Interviewer: The target is superoxide dismutase from a Roseiflexaceae bacterium: MKVLIIARLRAEATAERIAPHIRAQAAAVWHTYKSNQLREMYYWANENKPGGAVLVYETGTVEAARDLAQSLPIAQAELVDVEVYVLEPYLNVEALFAASGEPINA

The starting minibinder is: MKAFYKDGSLWIIVDVVIDGKRPVIRYERDEETGTFDAYYSEDEDSDDFEFVLELDSESDARKFAYFLAYFYLALQ

Predicted complex (target, then binder):
């Protein structure tokens, strides 16, 4: 399943507070990427201030993805608030095509 | 990001500035295993390197440098 993680920087998460964790953070995220668990990662900034990161995990359960995110050094240092959302494909498109099936024989 | 070989090691300058310094990653290749040991310094002009991780190939070493740069850019 795909799980969306939003790791939102807390107000006390200054560059000085984050910098000691960057190497371990990068290594931990790299390992989840190489194991095919982390599929996508992005970050955002607002008004020239870093806001946080978006991670898309592929895991067997939502708990596995939550545990991966919470185990990250930045989360362990309590510098982010973590939000977790299970992503589902939009399946109603397939139902529309099945319901609209017109028998066409050329 | 700049990548070059110096004294048998692969050097990658992360190409960001943090507190007036440019971070650099130096990779040492293990000839017996073909793996790359990543060493990081916050300052390209410093000899203070710290081990980060072992990578399976030069391709992974270059990708990890992008990964690390991405984290630093997110802090800018």
């Amino acid at each position: 399943m795909k799980v969306l993680i939003i790791a939102r920087l807390r107000a006390e998460a200054t560059a000085e507070r984050i910098a000691p964790h960057i190497r371990a953070q990068a290594a931990a995220v790299w390992h989840t990427y190489k194991s095919n668990q982390l599929r996508e990662m992005y970050y955002w900034a607002n008004e020239n201030k870093p806001g946080g990161a978006v991670l898309v995990y592929e895991t067997g359960t939502v708990e596995a993805a939550r545990d991966l995110a919470q185990s990250l050094p930045i989360a362990q240092a309590e510098l982010v608030d973590v939000e977790v959302y299970v992503l589902e494909p939009y399946l109603n498109v397939e139902a529309l095509f099945a319901a609209s099936g017109e028998p066409i024989n050329a | 990001m700049k990548a070059f070989y110096k004294d048998g090691s692969l050097w990658i300058i992360v190409d960001v500035v943090i507190d007036g310094k440019r971070p650099v990653i130096r990779y040492e290749r293990d000839e017996e295993t073909g793996t790359f040991d990543a060493y990081y310094s916050e300052d390209e002009d410093s000899d203070d390197f710290e081990f980060v991780l072992e990578l399976d190939s030069e391709s992974d070493a270059r990708k990890f440098a992008y990964f690390l740069a991405y984290f630093y850019l997110a802090l800018q």

Designer: Every structure and binding effect here is computed, not measured.

Interviewer: Summarise the predicted binding consequence of the binder replacements Phe64Trp + Tyr72Trp.

Designer: Reduced binding, so the starting design remains the incumbent. On the binder's helix, Phe64 rests against target Ala26 and Trp30, and Tyr72 against target Ile22. The variant cannot be placed reliably; two larger rings may crowd the interface.

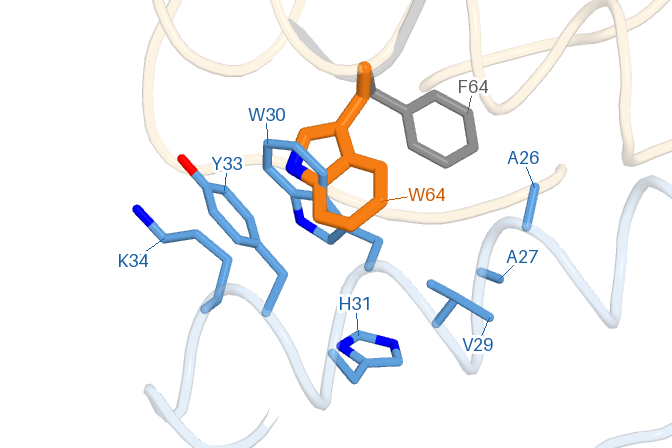
Phe64Trp overlaid on the earlier pose near target Ala26, Trp30 and Lys34, with the old side chain gray, the new one orange and target residues blue. Here and below, any dashes link polar atoms that lie close in one sampled model; the description keeps to bonds found in a majority of the models.

Interviewer: How does Asp30Asn + Phe71Met look?

Designer: Very promising: predicted binding improves greatly, and this becomes the incumbent. Binder position 30, on a strand, makes no steady contact either way. Phe71, on the helix, touches target Gln25, Ala26, Val29 and Met41; methionine keeps Gln25 and Ala26 and reaches Ile22 instead of the others. Binder Phe67 gains target Ala26 and binder Leu75 swaps target Ile22 for Tyr43, although binder Tyr70 loses its hydrogen bond to the Tyr43 backbone. A flexible nonpolar chain may seat the helix better, but neither replacement is tested alone.

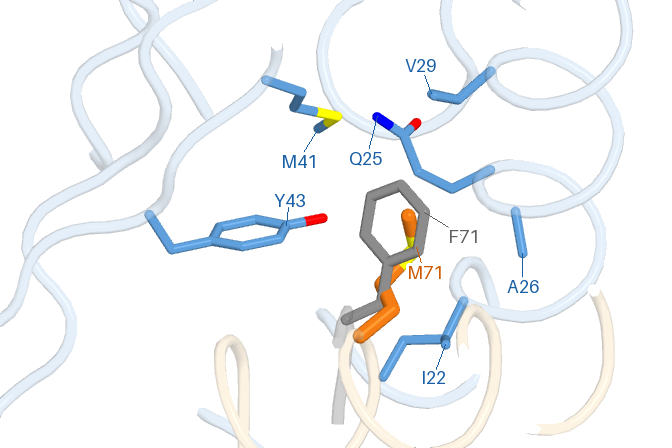
Phe71Met with target Ile22, Gln25, Ala26, Val29, Met41 and Tyr43.

Interviewer: What would you anticipate from Phe67Tyr + Leu75Gln?

Designer: A steep decline in predicted binding. On the binder's helix, Phe67 covers target Ala26, Val29 and Trp30, while Leu75 meets target Ile18 and Tyr43. No dependable binding arrangement emerges, perhaps because both replacements bring polar groups onto greasy surfaces. The incumbent stays.

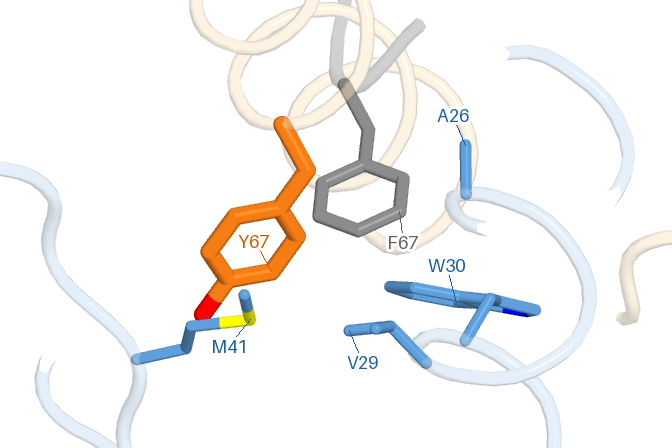
Phe67Tyr with target Ala26, Val29, Trp30 and Met41.

Interviewer: Is Phe64Glu + Leu68Ser predicted to bind more strongly?

Designer: No, it appears to bind far more weakly and is dropped. Phe64 lies against target Ala26 and Trp30, and Leu68, a helical turn along, grazes target Ile22, Arg23 and Ala26. The variant's position is uncertain, but a charge and a small hydroxyl are probably poor substitutes for that hydrophobic cover.

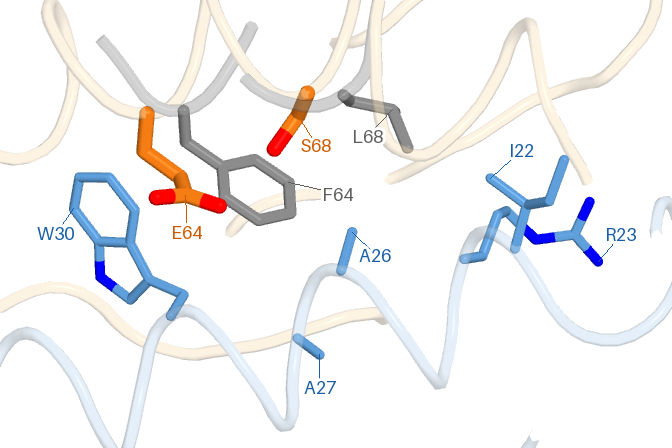
Phe64Glu + Leu68Ser overlaid on the earlier pose, with target Ile22, Arg23, Ala26 and Trp30.

Interviewer: What's the likely effect of Asp56Lys + Asp60Trp + Met71Asn?

Designer: Likely a large loss in binding, so the incumbent holds. Asp56, in a loop, brushes target Lys34, while Asp60, on the helix, forms a salt bridge with it and touches target Trp30. The variant has no clear placement. It removes that bridge, puts a like charge near Lys34, and leaves a short polar group where Met71 meets target Ile22, Gln25 and Ala26. Any of these could hurt.

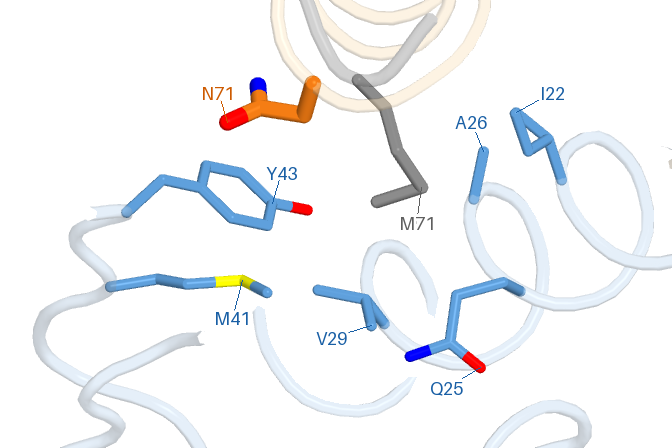
Met71Asn overlaid on the earlier pose, with target Ile22, Gln25, Ala26 and Val29.

Interviewer: Summarise the prediction for Asp60Thr + Phe64Glu + Tyr70His.

Designer: Greatly reduced binding, with no trustworthy complex, so nothing is kept. Threonine cannot supply Asp60's charge to target Lys34, glutamate replaces the ring against target Ala26 and Trp30, and histidine offers target Tyr43 less surface than Tyr70 does. Their shares of the loss cannot be separated.

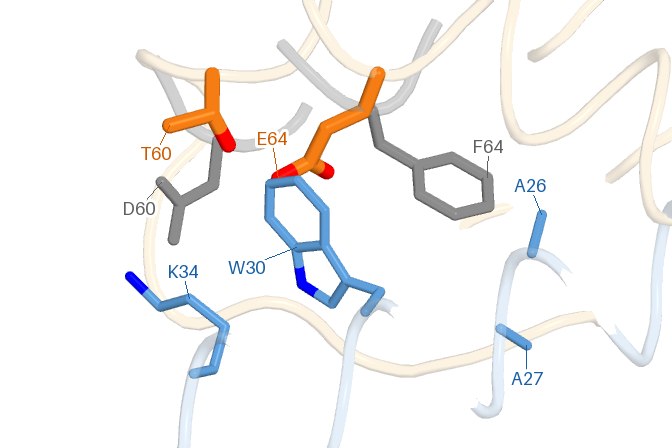
Phe64Glu + Asp60Thr overlaid on the earlier pose, with target Ala26, Ala27, Trp30 and Lys34.

Interviewer: How does Leu55Tyr + Asp60Gly + Phe64Trp look?

Designer: Very poor; predicted binding deteriorates sharply, and the incumbent stands. All three original residues touch target Trp30, Leu55 from a strand and the others from the helix. The variant's fit is unresolved. Larger rings may crowd Trp30, while glycine gives up the bridge to target Lys34 and tends to loosen helices.

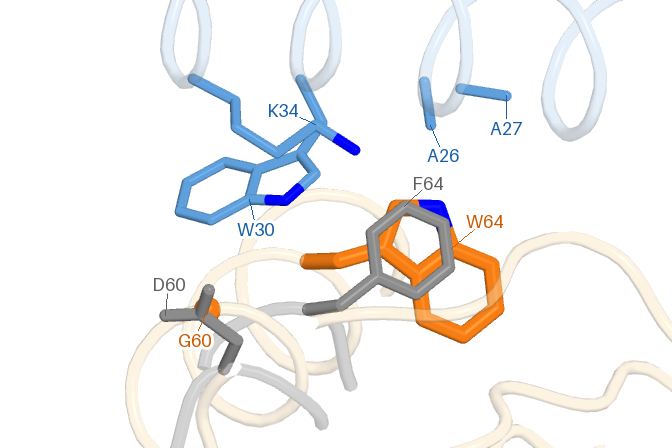
Phe64Trp + Asp60Gly with target Ala26, Ala27, Trp30 and Lys34.

Interviewer: What outcome would you anticipate for Leu53Tyr + Phe67Asn?

Designer: A large predicted decline, so both are discarded. Leu53 reaches from its strand to target Ala27, Trp30 and His31, and Phe67 covers target Ala26, Val29 and Trp30. With no reliable placement, I can only infer that tyrosine is too bulky or asparagine too small and polar.

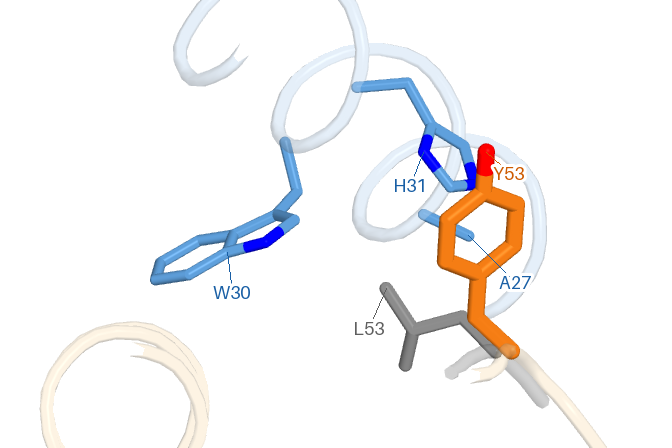
Leu53Tyr overlaid on the earlier pose, with target Ala27, Trp30 and His31.

Interviewer: Is Tyr40Asp + Phe64Trp expected to bind more strongly?

Designer: No, it appears to bind more weakly, leaving the incumbent in place. Asp40, on a strand, touches target Arg23 as tyrosine does, and binder Glu42 gains a salt bridge there. Trp64 keeps target Ala26 and Trp30 and adds Ala27. However, binder Leu53 loses Ala27 and binder Met71 loses target Ile22. Tryptophan can apparently fit, though perhaps at its neighbours' expense.

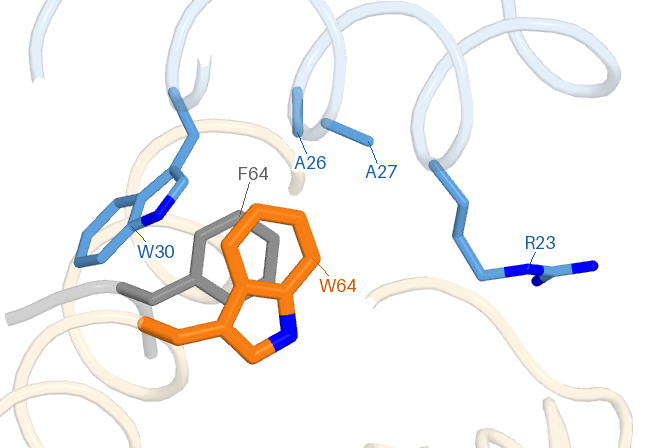
Phe64Trp with target Arg23, Ala26, Ala27 and Trp30.

Interviewer: What's the likely effect of Glu50Gln + Tyr72Arg?

Designer: Likely a major loss in binding, and neither is kept. Glu50, on a strand, forms a salt bridge with target Arg23, and Tyr72 leans on target Ile22. The variant finds no convincing position. Removing an acid and adding a positive charge near Arg23 could both be unfavorable.

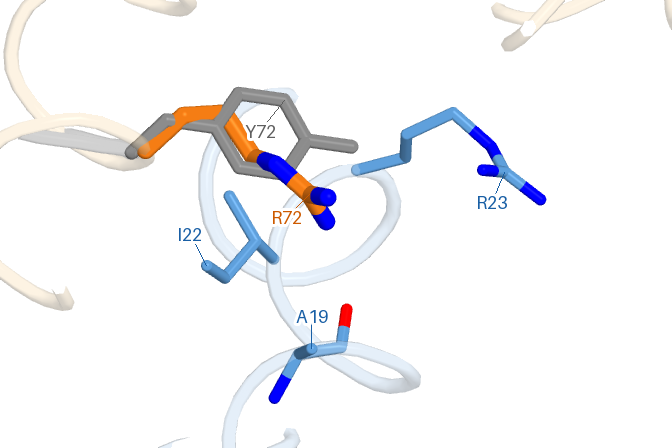
Tyr72Arg overlaid on the earlier pose, with target Ala19, Ile22 and Arg23.

Interviewer: Summarise the predicted consequence of Val17Ile + Tyr40Val + Gln76Ser.

Designer: Enhanced binding, making this the incumbent. Loop position 17 has no steady contact before or after, and terminal Ser76 loses glutamine's faint touch on target Ala15. Val40 keeps contact with target Arg23 using a smaller side chain well suited to strands. Binder Glu42 now bridges to Arg23, while binder Glu50 merely touches it. The binder's Ile18 gains target Ala19, but its Phe67 and Leu75 lose target Trp30 and Tyr43, respectively. The Glu42 bridge also appears in the weaker Asp40 variant, so these contacts don't fully explain the gain.

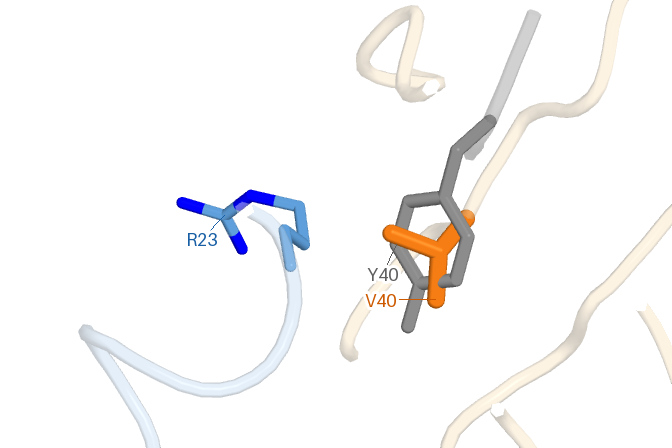
Tyr40Val with target Arg23.

Interviewer: How does Glu50Ala + Leu53Trp look?

Designer: Very poor; modelled binding falls steeply, and the incumbent stays. On their shared strand, Glu50 touches target Arg23 and Leu53 touches target Trp30. The variant cannot be positioned with confidence. Alanine removes reach and charge, and tryptophan, like tyrosine earlier, may be too large at 53.

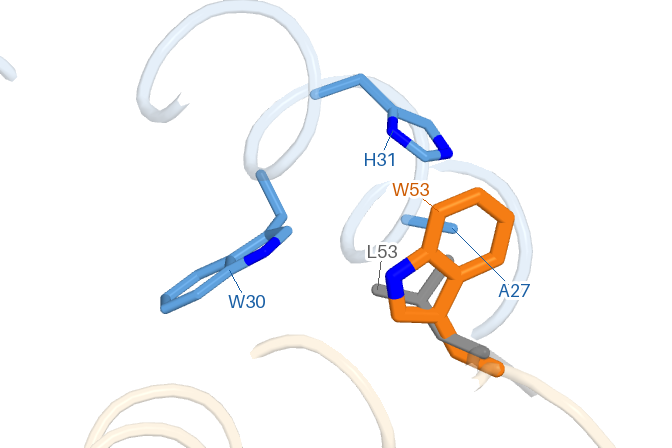
Leu53Trp overlaid on the earlier pose, with target Ala27, Trp30 and His31.

Interviewer: What would you anticipate from Leu55Ile + Phe64Val?

Designer: A severe predicted decline, with no dependable complex, so both are dropped. Leu55 meets target Trp30, and Phe64 now spans target Ala26, Ala27 and Trp30. Both replacements stay hydrophobic, which suggests shape matters too: isoleucine branches closer to the backbone, and valine is much shorter than phenylalanine and less comfortable in a helix.

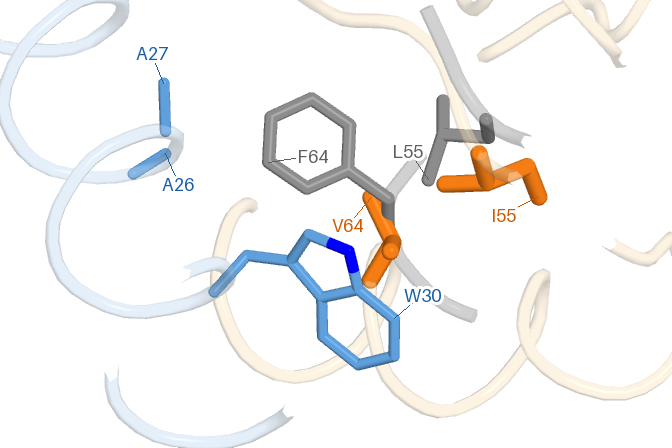
Phe64Val + Leu55Ile with target Ala26, Ala27 and Trp30.

Interviewer: Is Val52Met + Asp60Phe + Tyr72Ile predicted to bind more strongly?

Designer: No, it appears to bind much more weakly, and the incumbent remains. Val52 touches target Arg23 from a strand, Asp60 pairs with target Lys34, and Tyr72 contacts target Ile22. The new arrangement is unclear. Losing the salt bridge is a plausible cost, although the reshaped side chains at 52 and 72 may also contribute.

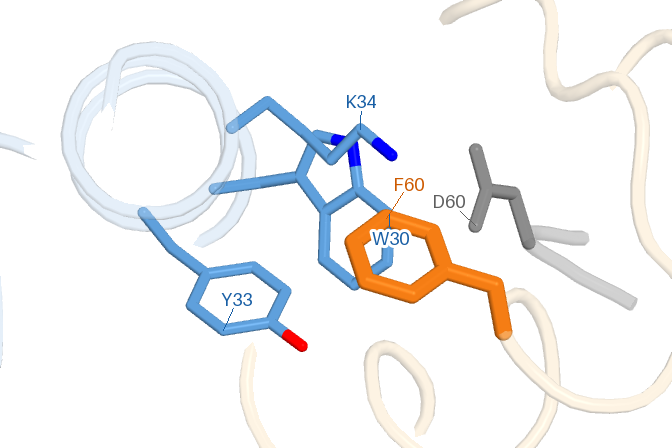
Asp60Phe overlaid on the earlier pose, with target Trp30, Tyr33 and Lys34.

Interviewer: What's the likely effect of Glu42Arg + Phe64Leu + Met71Arg?

Designer: Likely a heavy loss in binding, so none carries forward. No reliable placement emerges. Arginine in the loop at 42 would repel target Arg23 where glutamate attracts it. Leucine offers target Ala26, Ala27 and Trp30 less surface than Phe64, and Arg71 brings charge to methionine's place beside target Ile22, Gln25 and Ala26.

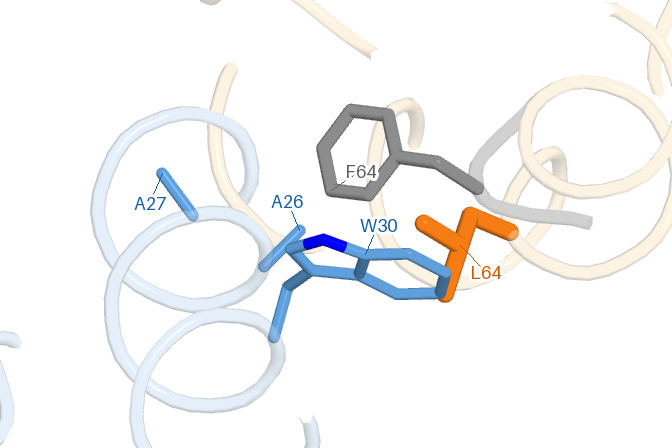
Phe64Leu overlaid on the earlier pose, with target Ala26, Ala27 and Trp30.

Interviewer: Summarise the prediction for Phe67Leu + Leu73Glu.

Designer: Enhanced binding, and this becomes the incumbent. Phe67 touches target Ala26, Val29 and Met41; leucine keeps Val29 and trades the others for Trp30. Along the binder's helix, Leu68 gains target Ala26, Met71 exchanges target Ile22 for Val29, and Leu75 picks up Ile22. A compact hydrophobe, lacking the polar groups of tyrosine and asparagine, may let the helix settle better. Position 73 makes no steady contact either way, but Glu73 could help indirectly.

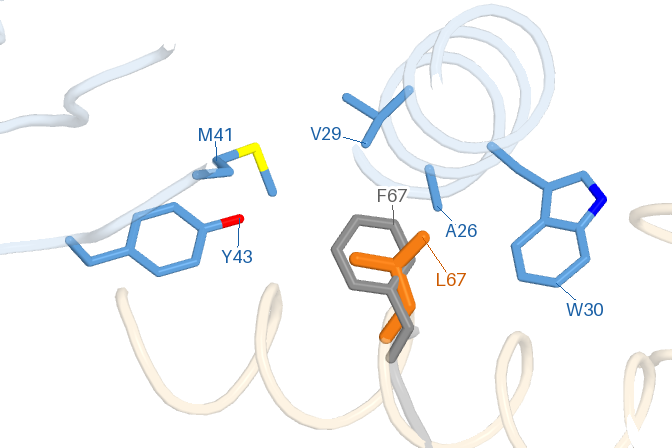
Phe67Leu with target Ala26, Val29, Trp30, Met41 and Tyr43.

Interviewer: How does Val52Trp + Leu68Asp look?

Designer: Very poor; predicted binding deteriorates greatly, and the incumbent is unchanged. Val52 sits against target Arg23, and Leu68 against target Ile22 and Ala26. The variant has no credible placement. Tryptophan may overfill valine's space, while aspartate would put a charge against nonpolar residues.

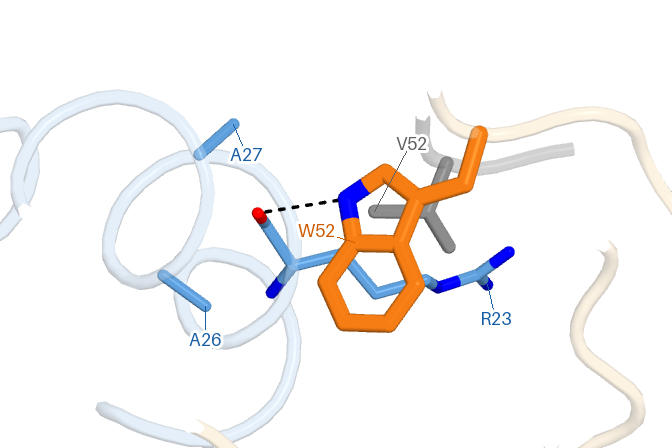
Val52Trp with target Arg23, Ala26 and Ala27.

Interviewer: Which design comes out best overall?

Designer: The one carrying Val17Ile + Asp30Asn + Tyr40Val + Phe67Leu + Phe71Met + Leu73Glu + Gln76Ser. It has a confidently modelled interface and is predicted to bind far better than the start.

Its sequence is: MKAFYKDGSLWIIVDVIIDGKRPVIRYERNEETGTFDAYVSEDEDSDDFEFVLELDSESDARKFAYLLAYMYEALS

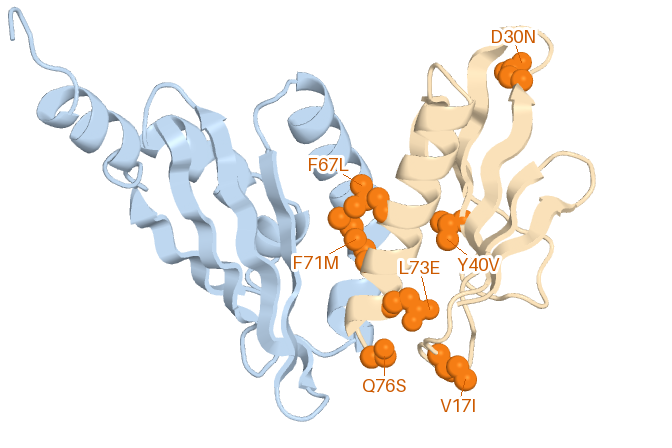
The whole final complex, with the target pale blue, the binder pale orange and side chains that differ from the start as orange spheres.

Interviewer: What does this target want from a binder?

Designer: The predictions favor close hydrophobic cover of the target's helical surface at Ile22, Ala26, Val29 and Trp30. Binder Leu53, Leu55, Lys63, Phe64 and Leu67 surround Trp30. Leu68, Met71, Tyr72 and Leu75 continue the cover toward target Ile22 and Ile18, with binder Ala74 against target Tyr43. Phenylalanine is favored at 64, and slimmer nonpolar chains at 67 and 71.

They also favor acids facing the target's positive charges: binder Asp60 for Lys34, and binder Glu42 and Glu50 for Arg23, with compact valines alongside at 40 and 52.

Since the replacements always come in groups, individual preferences remain inferences. The predictions argue against removing or reversing those acids, putting polar groups into the hydrophobic face, shrinking Phe64, and forcing larger rings in around target Trp30.